# Fitting a minibinder to an L,D-transpeptidase domain

Exposed strand edges pose a chemical problem: their backbone groups can hydrogen-bond to water, so a binder must offer good substitutes while accommodating the oily and charged side chains nearby. Here those edges belong to an L,D-transpeptidase catalytic domain-containing protein from Alphaproteobacteria. Every structure and binding effect described below is predicted by computer, not measured.

Target sequence: MELSGRRVRCALGRSGVKPAKDKREGDLASPAGIWPIRRVFYRPDRGGAPKTALPVVAMSPDDGWCDDPHDAAYNRLVKLPRATSHENLWRDDHVYDLVVILGHNDDPPEPGMGSAIFLHLAREGYTPTEGCVALARPDMEALLAAARPGDALEIRAR

Starting binder sequence: RRIHFLIVDEEEGELSMNDRDTLSVEELREYLERARREAPDPETKRLIRRLEEYLEERERREARQ

Folding the sequences together gives this model.
């Protein structure tokens, strides 16, 4: 099926889009730039693996994502419990039922320049994120079905 | 055709799914100008290079007509 030219609604960071060089941890902005698409995490207790050519990881309840700029694992997947600041990926809501890891500030992470900028599922009403890009589940599934390793996501400022 | 690049446009609040034929010649040229400035990782650089080659071929074809 041809998905070329398809446009779908998305949500962005509450503070809008800013140049990646100006992005800082906690600023609620989505980083303008072109970001490789890495891999996909899914909730195995909430559905099967997504149909995609991207690498797929079944999320575990102890998966976290480090957002402490002083931690050597800053902006990396970590196992919980962890003493330093982190997100818990195994959320109670549904926004991380599918999570696409992007190549923002990851090769290698520069401390404090931003972390955990993902493509994930939108809340009802597409309320703003803390910097991620959010899609409705059907649109995310269509994206994943078409995506391949080497593909990229551009976030473009107004 | 497979989607080769995704574009999120803050002004539109939309994500578009694109391949080498989705955009006009001018739109693809503008995308590539932004992409070259932002110098992504090696995998993304390969994507950009392939799109640049395609754009040049597309322009040559159209100029011959």

The 65-residue binder pairs its first strand with the target around Glu154 and its second around the target's Val8, with a helix alongside. Each candidate is built from and compared with the current lead, initially this starting design.

## Lysine in place of Arg2

Does the kind of positive charge matter in the binder's opening loop? Predicted affinity is essentially unchanged, and the lead stays. Arginine only grazes the target's Arg148, while lysine forms a salt bridge with its Glu2, to no evident benefit.

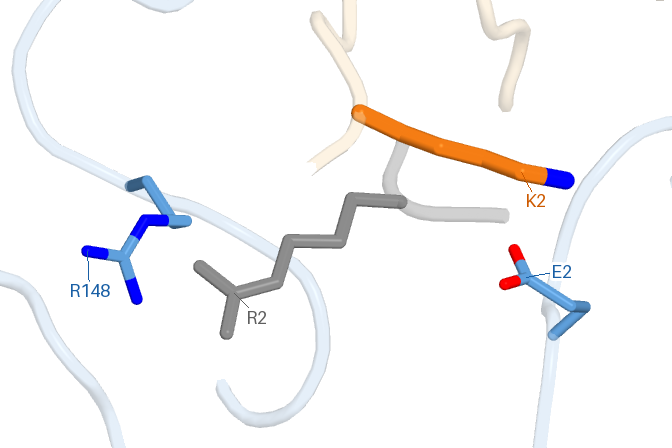
Lysine (new, orange) in place of Arg2 (old, gray), with target Glu2 and Arg148 (blue). Throughout, dashed lines are the polar contacts of just the one model drawn; a bond that most other predictions lack is treated as absent in the text.

## Aspartate in place of Leu6

What does an acid do on the first strand? It is predicted to destabilize the complex severely, leaving no reliable binding arrangement. Leucine rests against the target's Ile37, Leu143 and Leu153, where a charge would probably lose water without gaining a partner.

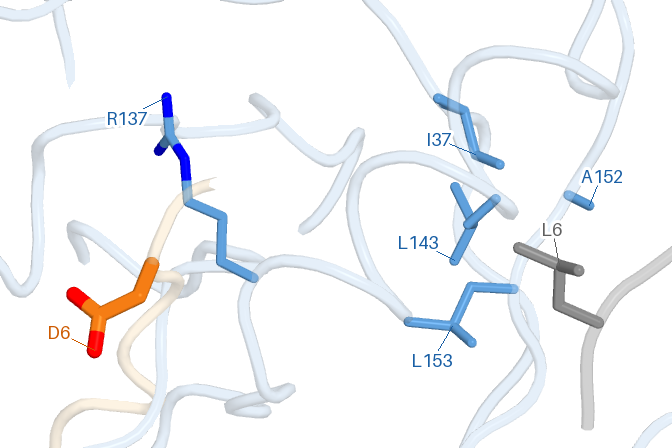
Aspartate in place of Leu6, overlaid on the earlier pose, with target Ile37, Leu143 and Leu153.

## Glutamine in place of Leu15

How does a polar amide fare on the second strand? The predicted effect is strongly negative, with no convincing placement of the binder. Leucine nestles against the target's Val8, Leu135 and Leu143, whose hydrocarbon side chains cannot satisfy an amide's hydrogen-bonding needs.

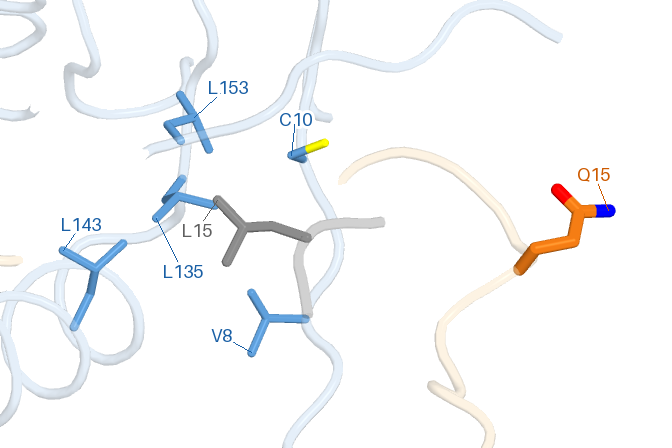
Glutamine in place of Leu15, overlaid on the earlier pose, with target Val8, Leu135 and Leu143.

## Phenylalanine in place of His4, aspartate in place of Glu10

What follows from changing the first strand and the loop after it together? Predicted affinity is far lower, and the binder's position becomes uncertain. His4 has little target contact, whereas Glu10 hydrogen-bonds to the backbone of the target's Val17 and Arg158. The shorter aspartate may not reach, though the two replacements cannot be separated.

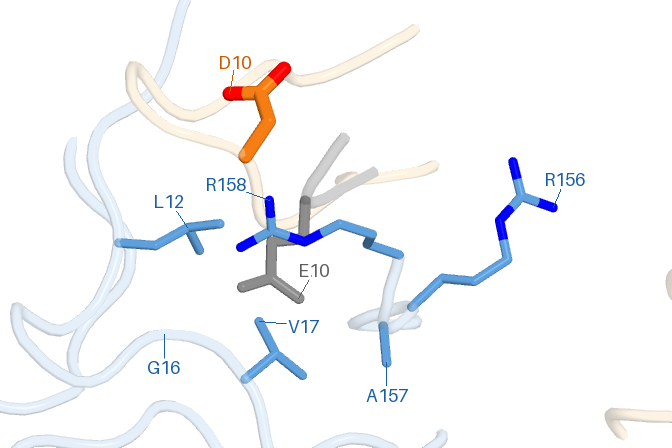
Aspartate in place of Glu10, overlaid on the earlier pose, with target Leu12, Val17 and Arg158.

## Phenylalanine in place of Glu10

What about a ring in the loop between the strands? This candidate is predicted to bind much more weakly, with no dependable docked structure. Glutamate lies along the target's Leu12, Gly16 and Val17 and hydrogen-bonds to backbone. Phenylalanine's side chain cannot make those bonds and may also be too bulky.

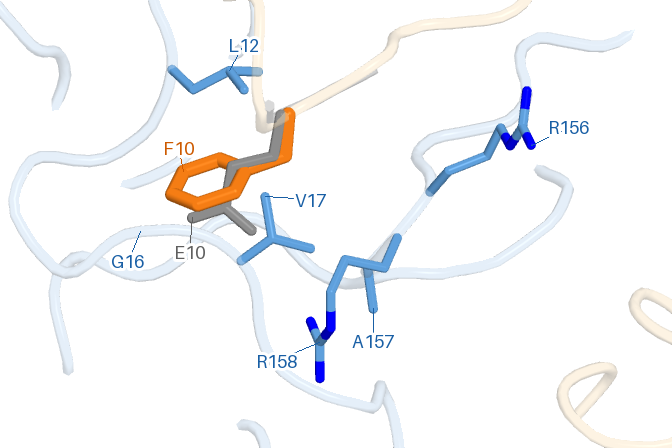
Phenylalanine in place of Glu10, with target Leu12, Gly16, Val17 and Arg158.

## Phenylalanine in place of Leu15

How does a larger hydrophobic group fare on the second strand? The predicted effect is sharply negative, and no trustworthy complex emerges. The space by the target's Val8, Leu135 and Leu143 apparently selects for shape as well as oiliness, suiting branched leucine over a flat ring.

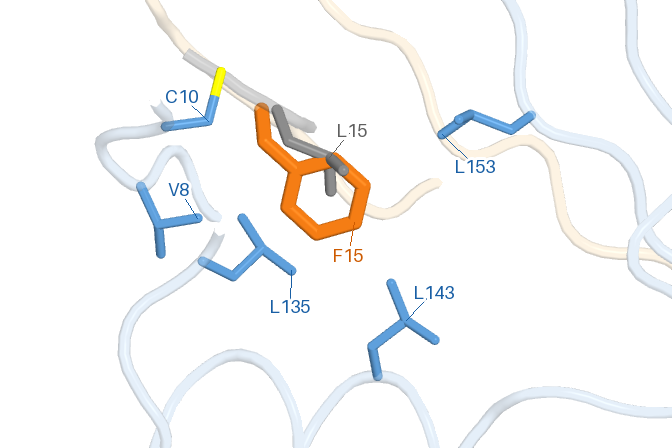
Phenylalanine in place of Leu15, with target Val8, Cys10, Leu135 and Leu143.

## Glutamine in place of Glu38

What happens when this acid on the first helix becomes an amide? The replacement is predicted to stabilize the complex greatly, and this candidate becomes the current lead. Glutamate touches the target's Gly33 but sits near its negatively charged Glu154. Glutamine keeps the Gly33 contact, adds Ile34 and Trp35, and hydrogen-bonds to the Ile34 backbone. Relief of repulsion and an amide's ability to donate a hydrogen bond plausibly both contribute.

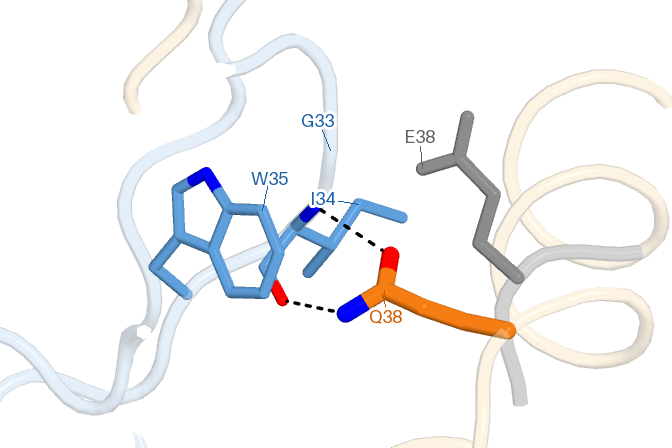
Glutamine in place of Glu38, with target Gly33, Ile34 and Trp35.

## Leucine in place of Glu10

How does an aliphatic side chain do between the strands? Predicted affinity is lower, so the lead stands. Leucine still touches the target's Leu12 and Val17, but the hydrogen bonds to its Val17, Arg156 and Arg158 disappear. Packing alone seems a poor substitute for glutamate's polar attachments.

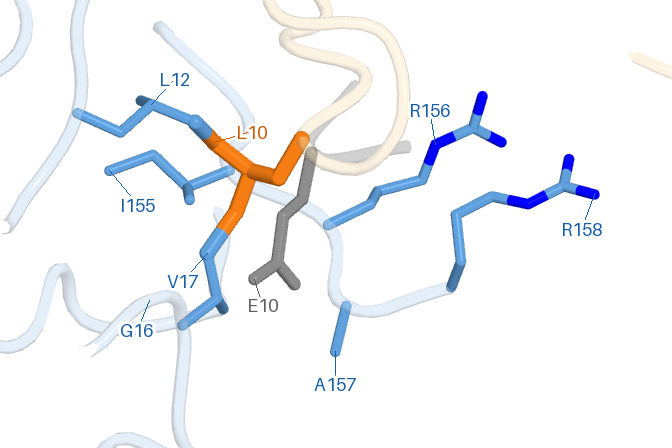
Leucine in place of Glu10, with target Leu12, Val17, Arg156 and Arg158.

## Alanine in place of Val8, histidine in place of Pro42

What comes of trimming a first-strand side chain while altering the second helix? The pair is predicted to bind more tightly and joins Gln38 in the current lead. Valine touches the target's Leu12, Val133, Leu153 and Ile155; alanine keeps only Val133, along with the backbone bonds to Glu154 and Arg156. Pro42 skims the target's Asp107, and histidine has no lasting contact.

Elsewhere, the binder's Arg2 gains a salt bridge to the target's Asp151 as His4 lets go of it. The contacts do not clearly explain the gain, and neither replacement can claim it alone.

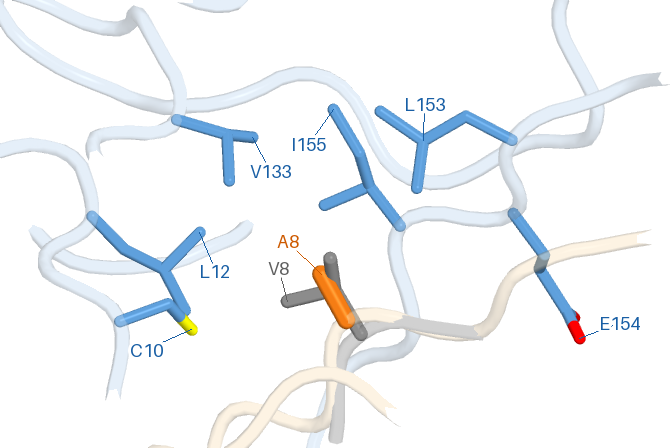
Alanine in place of Val8, with target Leu12, Val133, Leu153 and Ile155.

## Phenylalanine in place of Tyr31

Does this hydroxyl on the first helix matter? The predicted effect is about neutral, and the lead keeps tyrosine. Both rings lie against the target's Ile34 and Glu154, suggesting that the ring supplies the useful contact.

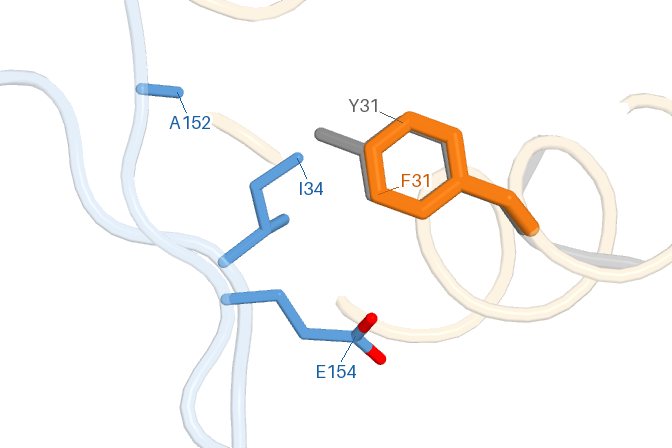
Phenylalanine in place of Tyr31, with target Ile34 and Glu154.

## Phenylalanine in place of Tyr31, isoleucine in place of Leu47

What if a second-helix replacement accompanies that ring change? Together they are predicted to destabilize the complex. The ring's contacts persist, and since phenylalanine alone is neutral, Ile47 is the likely cause. It rests on the target's Gly150, which leucine only brushes. That does not explain the loss, but isoleucine's branching near the backbone may suit the helix less well.

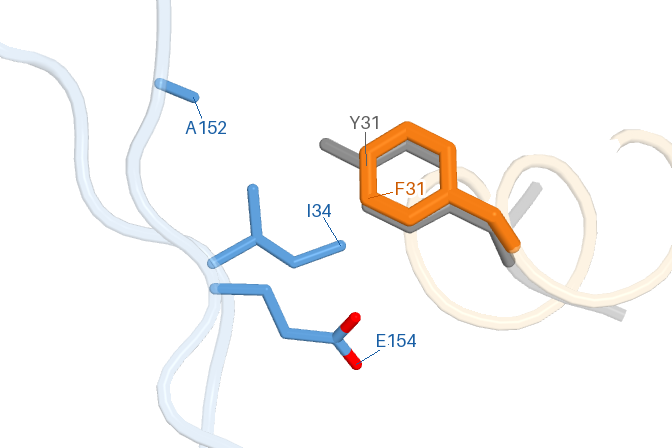
Phenylalanine in place of Tyr31, with target Ile34, Ala152 and Glu154.

## Serine in place of Thr22

What does this loop's methyl group contribute? Predicted affinity stays about level, and the lead is retained. Either residue hydrogen-bonds to the target's Ser4, so the hydroxyl appears sufficient. The bridge from the binder's Arg2 to the target's Asp151 also vanishes, suggesting it is dispensable.

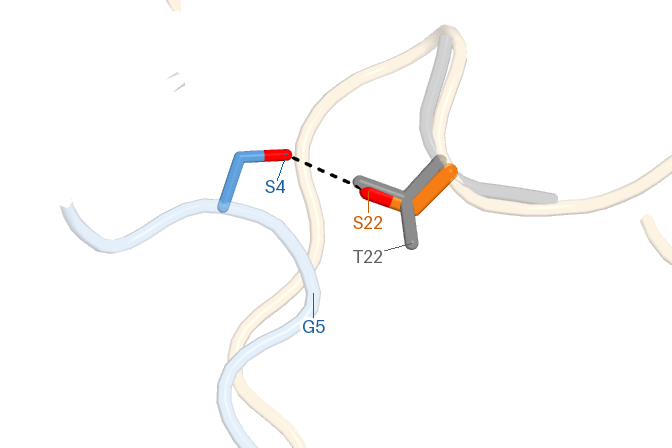
Serine in place of Thr22, with target Ser4 and Gly5.

## Leucine in place of His4, alanine in place of Arg64

How do nonpolar residues near both ends of the binder fare? The predicted effect is negative. Leucine reaches the target's Leu3, Ala146 and Ala147, where histidine only skirts Asp151 and Ala152. However, the binder's Ile3 loses contact with the target's Ser4 and Ala146, so one contact may simply displace another. Neither residue at position 64 holds the target, but an indirect effect remains possible.

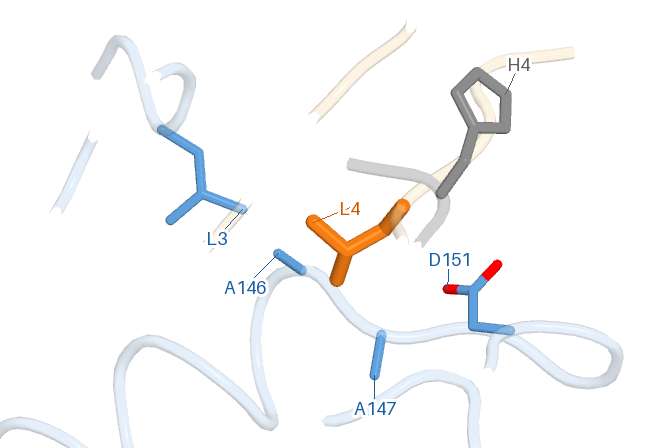
Leucine in place of His4, with target Leu3, Ala146, Ala147 and Asp151.

## Methionine in place of Arg34

What does an uncharged chain do here on the first helix? The candidate is predicted to bind far more weakly. Arginine forms a salt bridge with the target's Glu154, despite lying near its Arg156. Methionine merely touches the target's Ile34 and Glu154, and the bridge from the binder's Asp9 to Arg156 goes too. This network of charges probably outweighs the added packing.

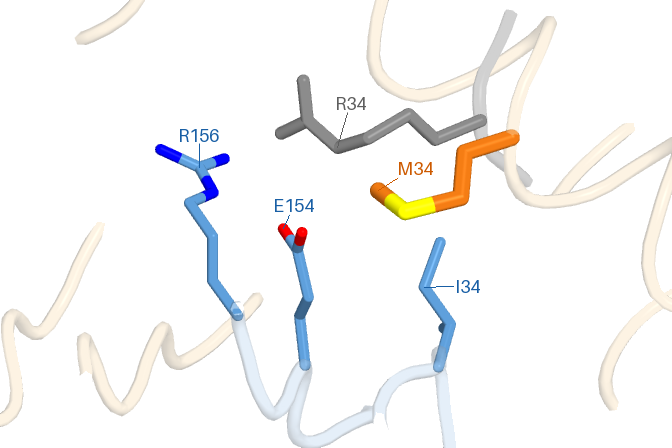
Methionine in place of Arg34, with target Ile34, Glu154 and Arg156.

## Isoleucine in place of Leu6, glutamate in place of Leu47

What results from an isomer on the first strand and an acid on the second helix? Predicted affinity is much lower. Isoleucine keeps leucine's contacts with the target's Leu143 and Leu153 but loses the backbone bond to Ala152. Glutamate brings charge against the target's Gly150 without forming a salt bridge. Either could be responsible.

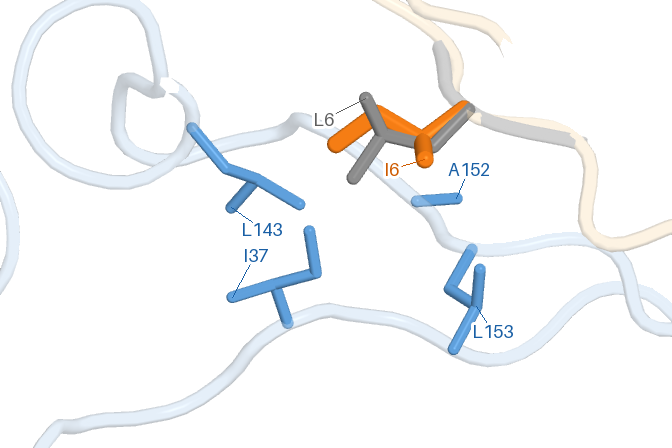
Isoleucine in place of Leu6, with target Leu143, Ala152 and Leu153.

## Tryptophan in place of Leu15

How does the largest side chain fare on the second strand? It is predicted to destabilize the complex substantially. Tryptophan retains leucine's contacts with the target's Val8, Cys10, Leu135 and Leu143 and adds Asp139. Touching more does not mean fitting better: as with phenylalanine, the ring may crowd this space.

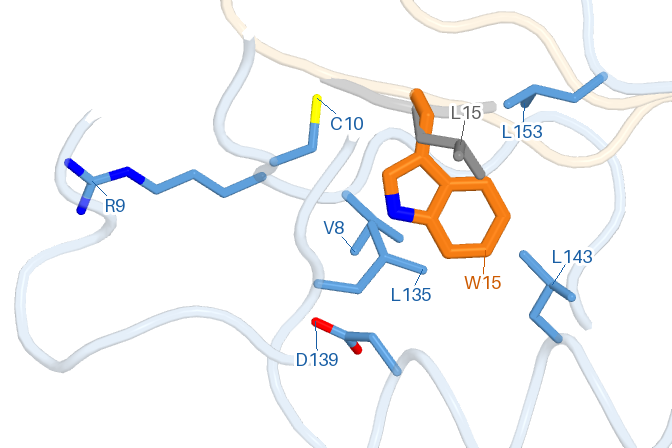
Tryptophan in place of Leu15, with target Val8, Cys10, Leu135, Asp139 and Leu143.

## Valine in place of Ala8, tryptophan in place of Gly13

What does added bulk on both strands do? The combination is predicted to bind more weakly. Valine regains the target's Leu12, Leu153 and Ile155. Tryptophan keeps glycine's backbone bond to the target's Cys10 and adds contact with Ala11, Leu12 and Pro128. Crowding or the loss of glycine's flexibility might outweigh these additions, but neither replacement is isolated.

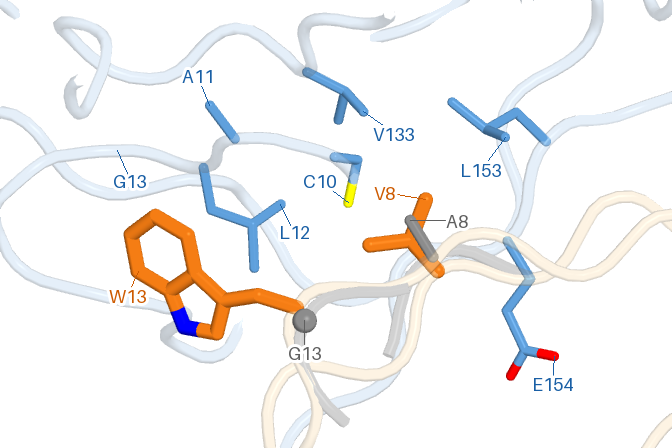
Valine in place of Ala8 and tryptophan in place of Gly13, with target Cys10, Ala11, Leu12, Val133 and Leu153.

## Glutamate in place of Asp19

Does the length of this loop acid matter? The predicted effect of lengthening it is negative. Both acids touch the target's Ser4 and lie near its like-charged Glu2, but only aspartate hydrogen-bonds to Ser4. Glutamate seems to keep the repulsion while losing the compensation.

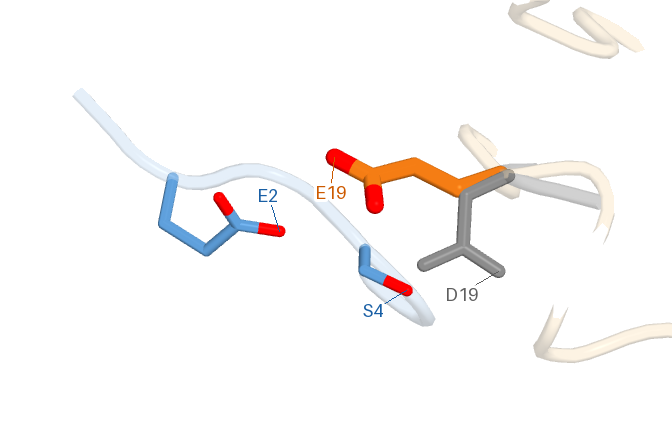
Glutamate in place of Asp19, with target Glu2 and Ser4.

## What this target wants from a binder

The best design carries alanine in place of Val8, glutamine in place of Glu38 and histidine in place of Pro42. It is predicted to bind far more tightly than the start, with a confidently modelled interface.

Final binder sequence: RRIHFLIADEEEGELSMNDRDTLSVEELREYLERARRQAPDHETKRLIRRLEEYLEERERREARQ

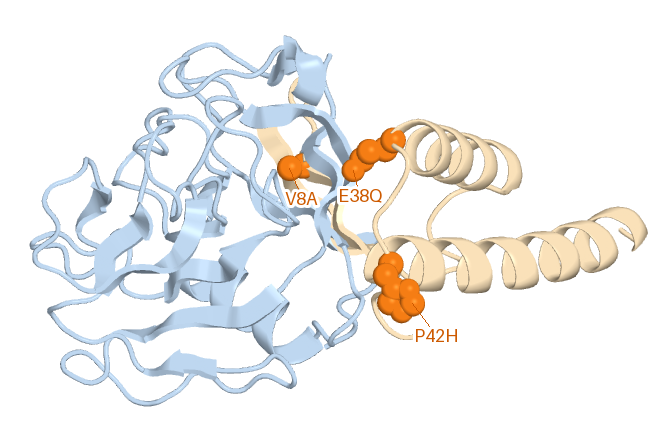
The final complex, with the target pale blue, the binder pale orange and side chains that differ from the start as orange spheres.

The predictions favor two binder strands paired with the target's backbone, with Leu6 and Leu15 covering the hydrophobic surface around the target's Leu143. Avoid an acid at binder position 6, and an amide or aromatic ring at 15.

They also favor precisely placed polar groups on the binder: Glu10 for the backbone of the target's Val17 and Arg158, Asp19 for its Ser4, Arg34 for its Glu154, and neutral Gln38 for its Ile34 backbone. Avoid hydrophobic substitutes at 10 and 34, a longer acid at 19, and negative charge at 38.

Small residues at binder positions 8 and 13, histidine at 4 and 42, and leucine at 47 are preferred on less direct evidence, from paired replacements. Position 2 tolerates lysine, 22 serine and 31 phenylalanine. Overall, the predictions reward matched shape and satisfied hydrogen bonds more than extra contact.